Nanobody variants against heme oxygenase from Methylobacterium

Target, Methylobacterium heme oxygenase: MSGAAHASAHPALSERLREETRDSHEDLEHRLDWRRRMATREGYLALLTRWWGFHRVFEPAIAASFEPAFAQPRGKLHLLERDLVHFGLTQDTIEALPRFAAGTGFDTRPALLGALYVAEGSTLGGQVIAHHLRRSLGAEIASGGCAYYEGYGKRDTGAMWASFRAFLDRSGEEGPPHHVIEGARWTFDALKVWLTTGLPPDSGRAQPSQH

Starting nanobody, numbered sequentially rather than by an antibody scheme: EVQLLESGGGEVQPGGSLRLSCAASGFTGIVLHMSWYRQAPGKQREWVSTITVPGSTRYAESVKGRFTISRDNAKNTLYLQMSSLRAEDTAVYYCAALTFTIVYTEPPVALIKYYWGQGTLVTVKP

Computed backbone of the complex, before any changes:
């Protein structure tokens, strides 16, 4: 069978994921309201601790299910820990942070591949977010504290995403894709709750302006 | 109740020195770092310096080499040693603290708070 039948008859798994998770993705971004939450160091640090809790559980599961050459370059936990240390957390305090309760969400390889779609896709907006962080938190962040959102960096983010999409599309040709899509939808929905729980309340007092 | 009480402000000649202190009490969690900020009349509050609990220090470019932040853990006191003072250093100086604790709810959450002192005035005479 020629590749033309796949291009004309069946959308690639990466395209199906984009289309079939759009509502979950948009709901997460609406509920997260990242511009407002990252306007203060409290909000930003709270979000970093929630991302750490997610990745602390997610990345060992990925390492157990995927080849090291594929999984290891995509680890983000070390970037999060660098940022947390910038804010003054010690290693002991970091290890005591709350961890994401995955339940059965990471129990199968298709579910994990769906979750990885969510995690890798999130890197595409990171440069915009890092730019806003440096503007909103100013000189205090200038020397560090944004490694997670800088991610692979401006030069490498596109290539990492393209390589991941190629991996997805090969995986979709070998089996039914709906378990991957369900995993991604579940992950978006779970992150919506996880990333917004425990953020500091609006105290009603104005925070001091920062440069 | 958390209290941050600045002292040590006053009038000084250009080129002079002052040492600011901030006595801290009432924290219910871990202090991650403490900072100095300043606000000149009619201007926005600006970051001056930060010290983390392990002791790492950072400084705004405008004060590097002239100001030194330090902390006495036994006295729970933050200091800012200011030297080579200039007229543009005239401001109210504020102590601030970033704190962290874990609240054991379902799911557990990190509670992060930022506290401010009332400020102490530094005036560098023209």
């Amino acid at each position: 069978m020629s590749g033309a039948a796949h291009a004309s008859a069946h959308p690639a798994l990466s395209e199906r994921l984009r289309e079939e998770t759009r509502d979950s993705h948009e709901d997460l971004e609406h509920r997260l309201d990242w511009r407002r939450r990252m306007a203060t160091r409290e909000g930003y640090l709270a979000l970093l601790t929630r991302w750490w809790g997610f990745h602390r559980v997610f990345e060992p599961a990925i390492a157990a299910s995927f080849e090291p050459a594929f999984a290891q370059p995509r680890g983000k936990l070390h970037l999060l820990e660098r940022d947390l240390v910038h804010f003054g957390l010690t290693q002991d305090t970091i290890e005591a942070l709350p961890r994401f309760a995955a339940g059965t969400g990471f129990d199968t390889r298709p579910a994990l591949l769906g979750a990885l779609y969510v995690a890798e896709g999130s890197t595409l907006g990171g440069q915009v977010i890092a730019h806003h962080l440096r503007r909103s938190l100013g000189a205090e962040i200038a020397s560090g504290g944004c490694a997670y959102y800088e991610g692979y960096g401006k030069r490498d983010t596109g290539a990492m995403w393209a390589s991941f999409r190629a991996f997805l599309d090969r995986s979709g040709e070998e089996g039914p894709p709906h378990h991957v899509i369900e995993g991604a939808r579940w992950t978006f929905d779970a992150l919506k709750v996880w990333l917004t729980t425990g953020l500091p309340p609006d105290s009603g007092r104005a925070q001091p302006s920062q440069h | 109740e958390v209290q941050l009480l600045e002292s040590g402000g006053g009038e000084v000649q250009p080129g002079g020195s002052l040492r600011l202190s901030c006595a801290a009490s009432g924290f219910t969690g871990i202090v991650l770092h403490m900072s100095w900020y300043r606000q000149a009349p009619g201007k926005q509050r600006e970051w001056v310096s930060t010290i983390t609990v392990p002791g790492s220090t950072r400084y705004a470019e405008s004060v590097k080499g002239r100001f030194t932040i330090s902390r006495d853990n036994a006295k729970n006191t933050l200091y800012l040693q200011m030297s080579s003072l200039r007229a543009e250093d005239t401001a109210v100086y504020y102590c601030a603290a970033l704190t962290f604790t874990i609240v054991y709810t379902e799911p557990p959450v990190a509670l992060i708070k930022y506290y401010w002192g009332q400020g102490t005035l530094v005036t560098v005479k023209p």

All structures and effects on binding described here came from computation, not experiment.

1. His33Ser altered a CDR1 residue of the nanobody that only grazed Phe87 and Glu140 of the target. The mutation was expected to help, and this variant replaced the starting design as the template. Ser33 kept just a faint contact with Phe87, and the larger changes lay elsewhere. Binder Leu98 came to rest against target Phe87, and binder Ala110 against target Thr49. Meanwhile, binder Arg45 and Trp116 lost contact with target Pro208, and binder Tyr114 with target Glu42. Since the serine touched so little, the benefit may have come from removing a bulky ring and letting CDR3 settle differently against the target.

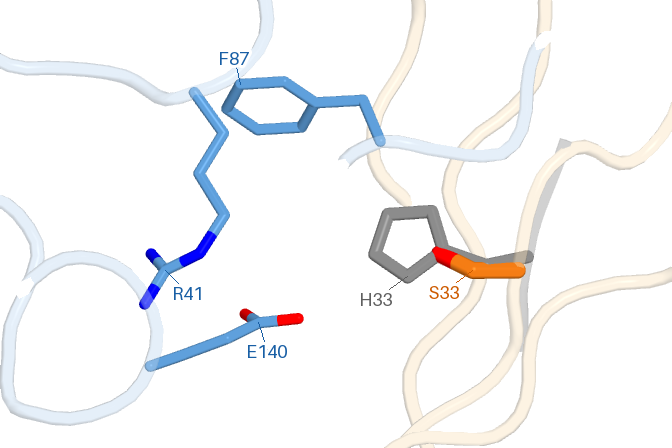
His33Ser with target Arg41, Phe87 and Glu140, showing the old side chain in gray, the new one in orange and the target residues in blue. Throughout, dashed lines are the polar contacts of just the one model drawn; the description keeps to bonds found in a majority of the models.

2. Arg58Lys exchanged one positive side chain for another in CDR2. In the template, the arginine lay against His86 of the target and formed hydrogen bonds with it, including one to its backbone. This exchange was expected to hurt, so Arg58 stayed. The lysine made only glancing contact with target His86 and Ser143. Binder Ala110 also left target Thr49, while binder Tyr114 regained target Glu42. Positive charge alone was apparently insufficient, perhaps because lysine lacks the flat guanidinium group that lets arginine pack and donate several hydrogen bonds at once.

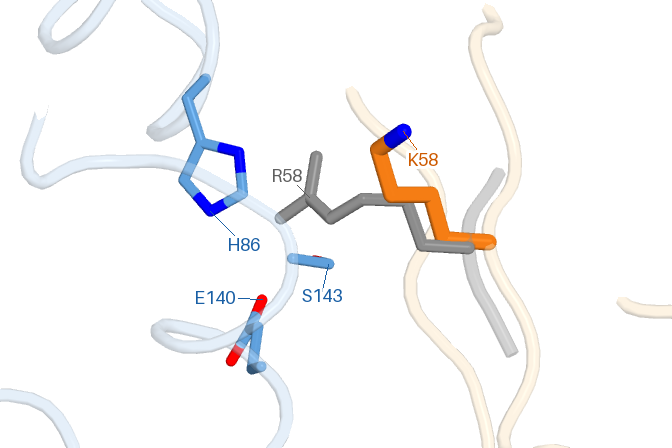
Arg58Lys beside His86, Glu140 and Ser143 of the target.

3. Pro108Trp replaced a CDR3 proline that rested on target Pro98 and formed a hydrogen bond, through its own backbone, to target Arg50. The tryptophan was expected to hurt badly and was not carried forward. It preserved both interactions and also reached target Leu97, but binder Leu98 and Ala110 lost their respective contacts with target Phe87 and Thr49. Proline restricts the backbone, so a plausible explanation was that it held the loop in a shape that suited the wider interface. An extra local contact did not compensate for its removal.

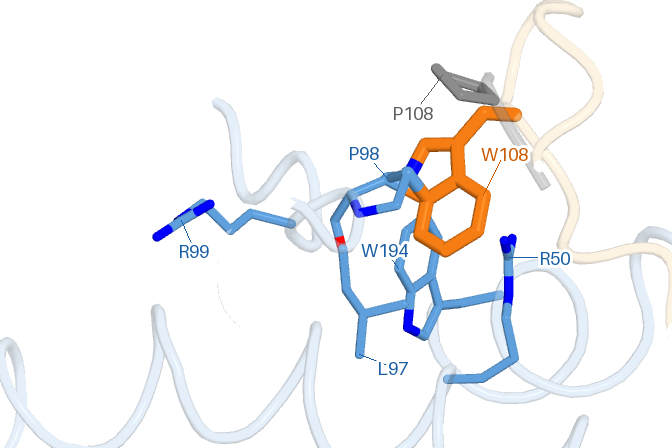
Pro108Trp with target Arg50, Leu97, Pro98, Arg99 and Trp194.

4. Arg58Tyr put an aromatic ring in place of the CDR2 arginine that packed against target His86 and hydrogen-bonded to it. Relative to the template, the mutation was expected to hurt, and it was dropped. Tyr58 still lay against His86 but formed no hydrogen bonds with it, and Tyr37 in the binder framework stopped packing against target Arg41. Surface contact with the histidine thus seemed to account for only part of what the arginine provided.

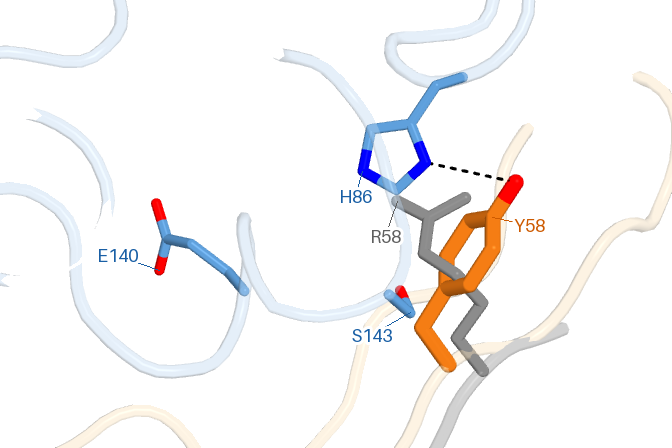
Arg58Tyr and the nearby target residues His86, Glu140 and Ser143.

5. Arg58Ile introduced a shorter, branched, nonpolar side chain at the same position, where the arginine made both polar and packing contacts with target His86. This substitution was expected to hurt severely, leaving the template unchanged. Ile58 merely brushed target His86, Glu140 and Ser143, and the packing of binder Tyr37 against target Arg41 was again lost. Isoleucine probably fared so poorly because it offered neither the reach nor the polarity of arginine, whereas lysine and tyrosine each retained some of both.

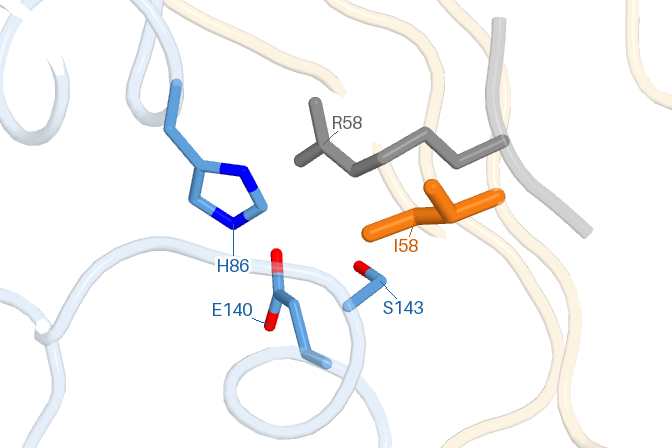
Arg58Ile shown with target His86, Glu140 and Ser143.

6. Ile112Tyr changed a CDR3 residue that sat against Glu42, Leu45 and Ala46 on a target helix. The tyrosine was expected to hurt greatly, and Ile112 was retained. No reliable binding arrangement was predicted for the variant, so its contacts could not be described. The template suggested that isoleucine fitted closely against the helix and that a longer, rigid ring might have had no room there, although this remained an inference.

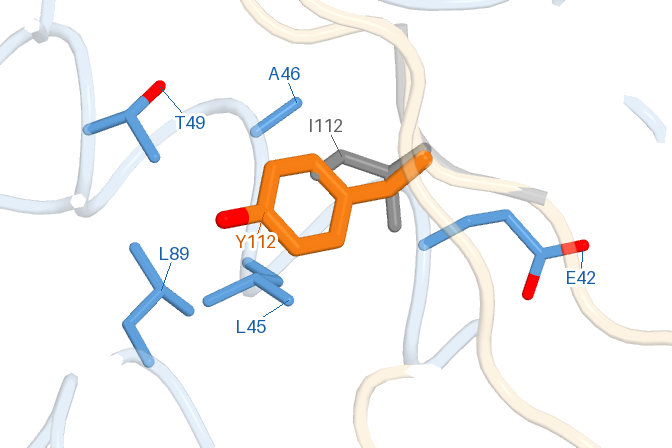
Ile112Tyr, with the variant superimposed on the pose of the template, alongside target Glu42, Leu45, Ala46, Thr49 and Leu89.

7. Val109Tyr enlarged a CDR3 residue that lay against Thr197 and Gly198 in a target loop. Here the added bulk was expected to help, and the variant became the template, now carrying Ser33 and Tyr109. The tyrosine contacted the same target residues as the valine had, and binder Tyr114 gained contact with target Glu42. Glycine leaves the backbone exposed, so a flat ring may have covered this stretch of the target more fully than the small valine could.

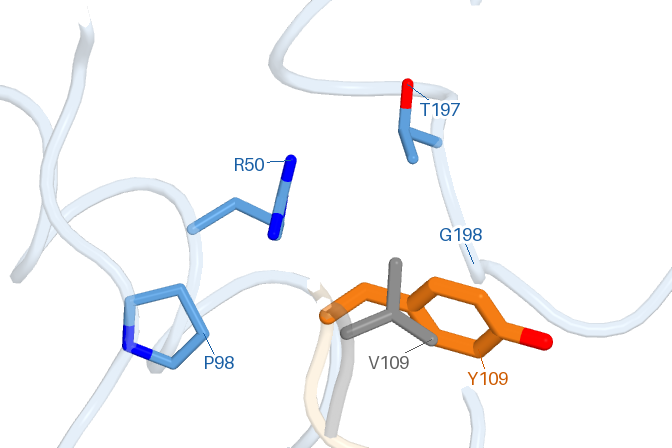
Val109Tyr with Arg50, Pro98, Thr197 and Gly198 of the target.

8. Tyr109Asn substituted a small polar amide for the ring that covered target Thr197 and Gly198. The mutation was expected to hurt by a wide margin, and the template kept its tyrosine. Asn109 stayed against Gly198 and formed a hydrogen bond to its backbone, but no longer packed against Thr197. Broad surface contact appeared to matter more here than an added hydrogen bond, which at an exposed site must compete with water.

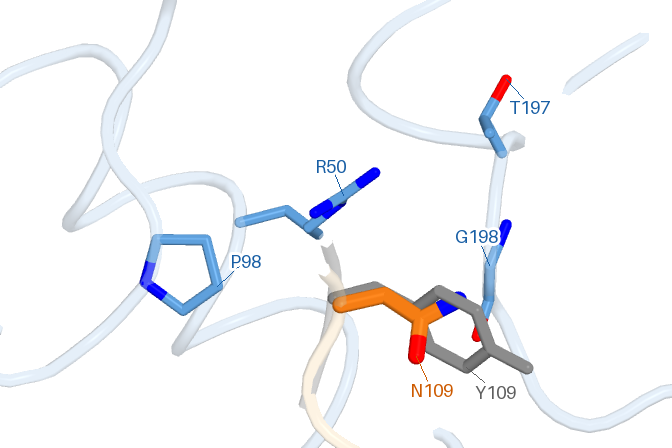
Tyr109Asn near target Arg50, Pro98, Thr197 and Gly198.

9. Pro108Phe placed a nonpolar aromatic side chain at the CDR3 position where proline touched target Pro98 and the backbone bonded to target Arg50. Like tryptophan before it, phenylalanine was expected to hurt considerably, and it was not adopted. Both the backbone hydrogen bond and the contact with Pro98 survived, so the contacts did not explain the result. The two substitutions together were consistent with a need for the rigid backbone of proline, its compact size, or both.

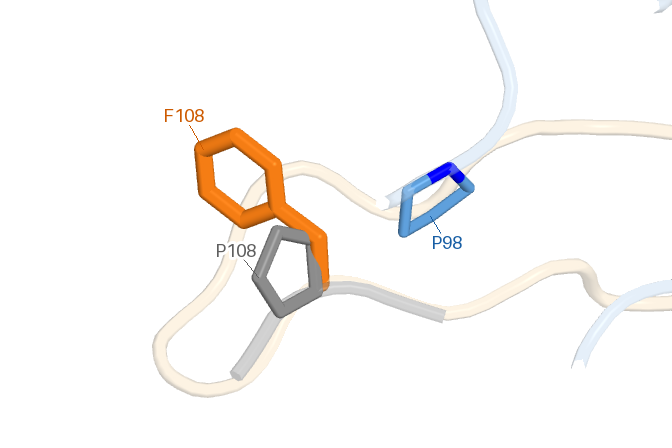
Pro108Phe next to target Pro98.

10. Tyr114Thr shortened a CDR3 side chain that leaned on Arg41 and Glu42 of a target helix. The threonine was expected to help, and it joined Ser33 and Tyr109 in the template. Where the tyrosine had only packed against these two charged residues, Thr114 formed hydrogen bonds with both. A hydroxyl group held close to the binder backbone was probably a better match for this polar patch than one at the far end of a large ring.

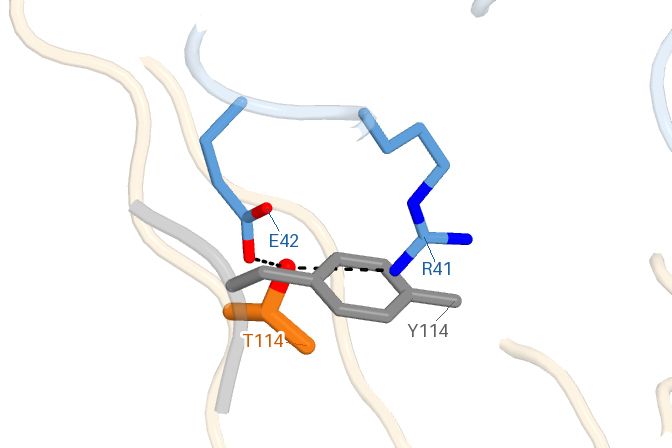
Tyr114Thr with target Arg41 and Glu42.

11. Tyr109Asn was made again, this time in the template containing Thr114, where Tyr109 still rested on target Thr197 and Gly198. In this background the mutation was expected to hurt, though less sharply than before, and Tyr109 remained. The asparagine now hydrogen-bonded to target Arg50 and lay against Thr197 but not Gly198. Binder Ile102 gained packing against target Ala96, as did binder Thr114 against target Glu42. In both backgrounds, asparagine covered only one of the two loop residues spanned by tyrosine, which again suggested that a new hydrogen bond was a poor trade for the ring.

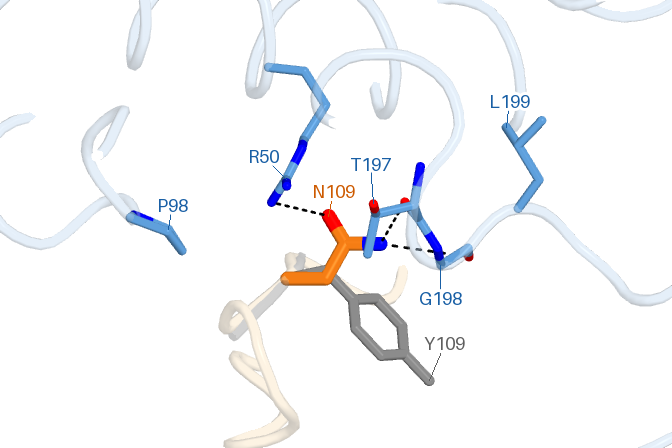
Tyr109Asn shown with target Arg50, Pro98, Thr197, Gly198 and Leu199.

12. Thr50Asp introduced a negative charge at a CDR2 position that had only marginal contact with target Glu140. It was expected neither to help nor to hurt, and the template was left as it was. Asp50 made no lasting contact with the target, while binder Thr114 gained packing against target Glu42. Two neighboring acidic groups can repel each other, but position 50 seemed too loosely engaged for the charge to matter much.

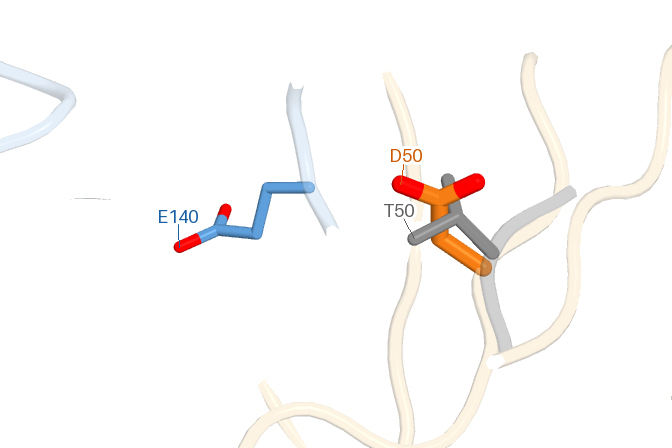
Thr50Asp and target Glu140.

13. Thr52Asn and Pro107Thr were introduced together. Thr52, in CDR2, had rested on target Gly88, and Pro107, in CDR3, on target Trp194 and Thr197. The pair was expected to make little difference, and neither mutation was kept. Asn52 only skimmed target Val85, His86 and Gly88, and Thr107 held on to Thr197 but not Trp194. Binder Arg58 also lost its hydrogen bond to the backbone of target His86. The contacts did not explain why these losses were tolerated, and the two mutations could not be judged separately. The result did suggest that the value of Arg58 rested on more than that backbone bond.

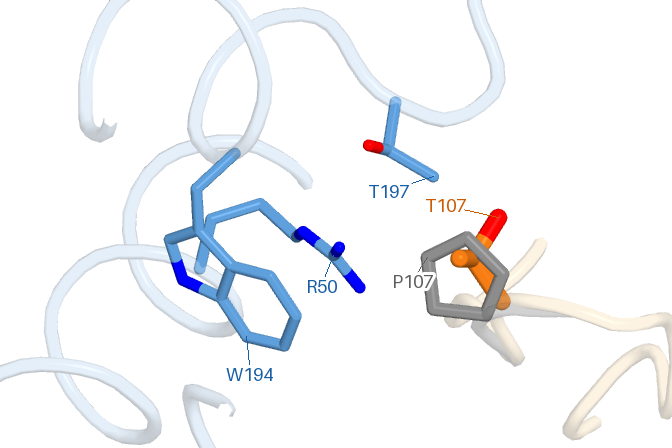
Pro107Thr with Arg50, Trp194 and Thr197 of the target.

14. Pro54Ser replaced a CDR2 proline that lightly touched Gly88 and Thr90 in a target loop. Essentially no effect on binding was expected, and Pro54 stayed in the template. The serine had no persistent contact with the target. This position probably lay at the rim of the interface, where a small polar residue could stand in for proline at little cost.

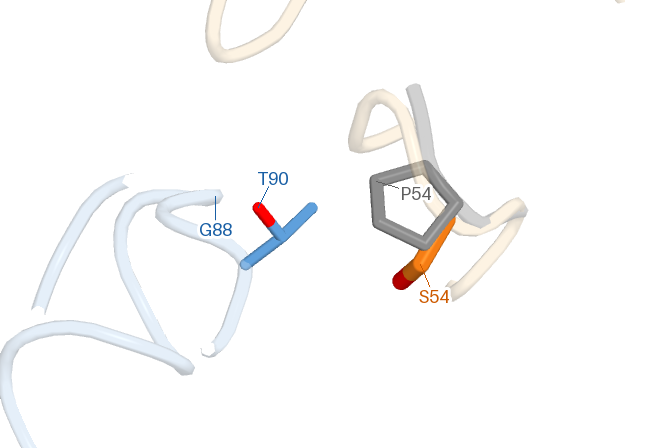
Pro54Ser beside target Gly88 and Thr90.

15. Phe100Leu and Tyr104Arg were combined in CDR3. Phe100 had packed against target Thr93 and Leu97, whereas Tyr104 had made no stable contact with the target. Together the mutations were expected to help, and both entered the template. Leu100 lay against target Leu89 instead of Thr93 and Leu97, and Arg104 remained without a steady partner. The leucine may have fitted this nonpolar part of the target more comfortably, or the arginine may have acted indirectly through charge or loop shape. Neither was tested alone, so neither could be given the credit.

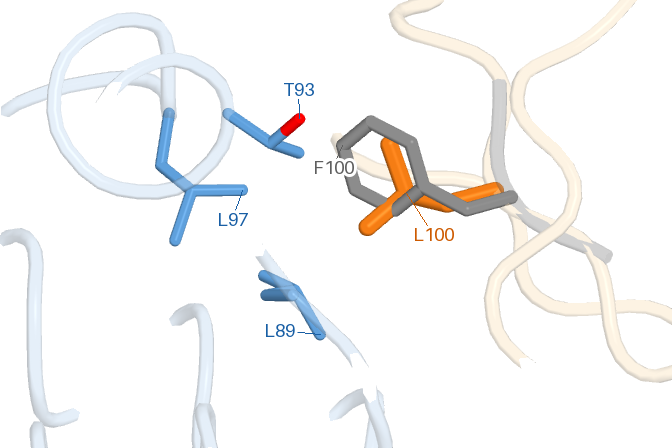
Phe100Leu with target Leu89, Thr93 and Leu97.

Variant 15 was the best design overall. It carried His33Ser, Phe100Leu, Tyr104Arg, Val109Tyr and Tyr114Thr, which together were expected to help greatly relative to the starting nanobody, and its interface was predicted with confidence.

Sequence of the best design: EVQLLESGGGEVQPGGSLRLSCAASGFTGIVLSMSWYRQAPGKQREWVSTITVPGSTRYAESVKGRFTISRDNAKNTLYLQMSSLRAEDTAVYYCAALTLTIVRTEPPYALIKTYWGQGTLVTVKP

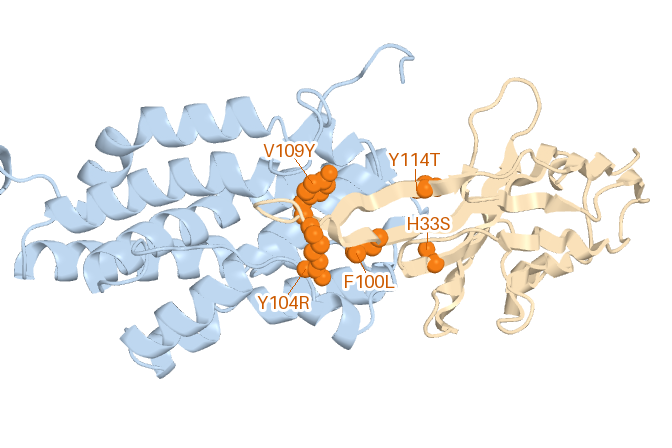
The whole final complex, with the target in pale blue, the binder in pale orange and the side chains that differ from the starting design as orange spheres.

The predictions favored a binder that engaged this target mainly through CDR3, with support from the other loops and the framework. In the best design, binder Leu32, Thr52, Pro54 and Leu100 covered the target loop at Gly88 and Leu89, and binder Ile102 lay against target Leu97 and Pro98. In the framework, Tyr37 hydrogen-bonded to target Arg41 and Glu140, and Trp47 rested on target Ala139 and Glu140, although neither binder residue was varied.

Among the side chains compared, the predictions favored arginine at binder position 58 for packing and hydrogen bonding with target His86, proline at 108 against target Pro98, and a compact nonpolar isoleucine at 112 against the target helix bearing Leu45 and Ala46. They also favored a broad aromatic ring at 109 over target Thr197 and Gly198, a short hydroxyl-bearing residue at 114 for target Arg41 and Glu42, and a small residue at 33. Leu100 and Arg104 were supported only as a pair, while positions 50 and 54, and 52 with 107, tolerated the mutations tried without gain. The choices to avoid, by the same predictions, were aromatic residues at 108, tyrosine at 112, asparagine at 109, and lysine, tyrosine or especially isoleucine at 58.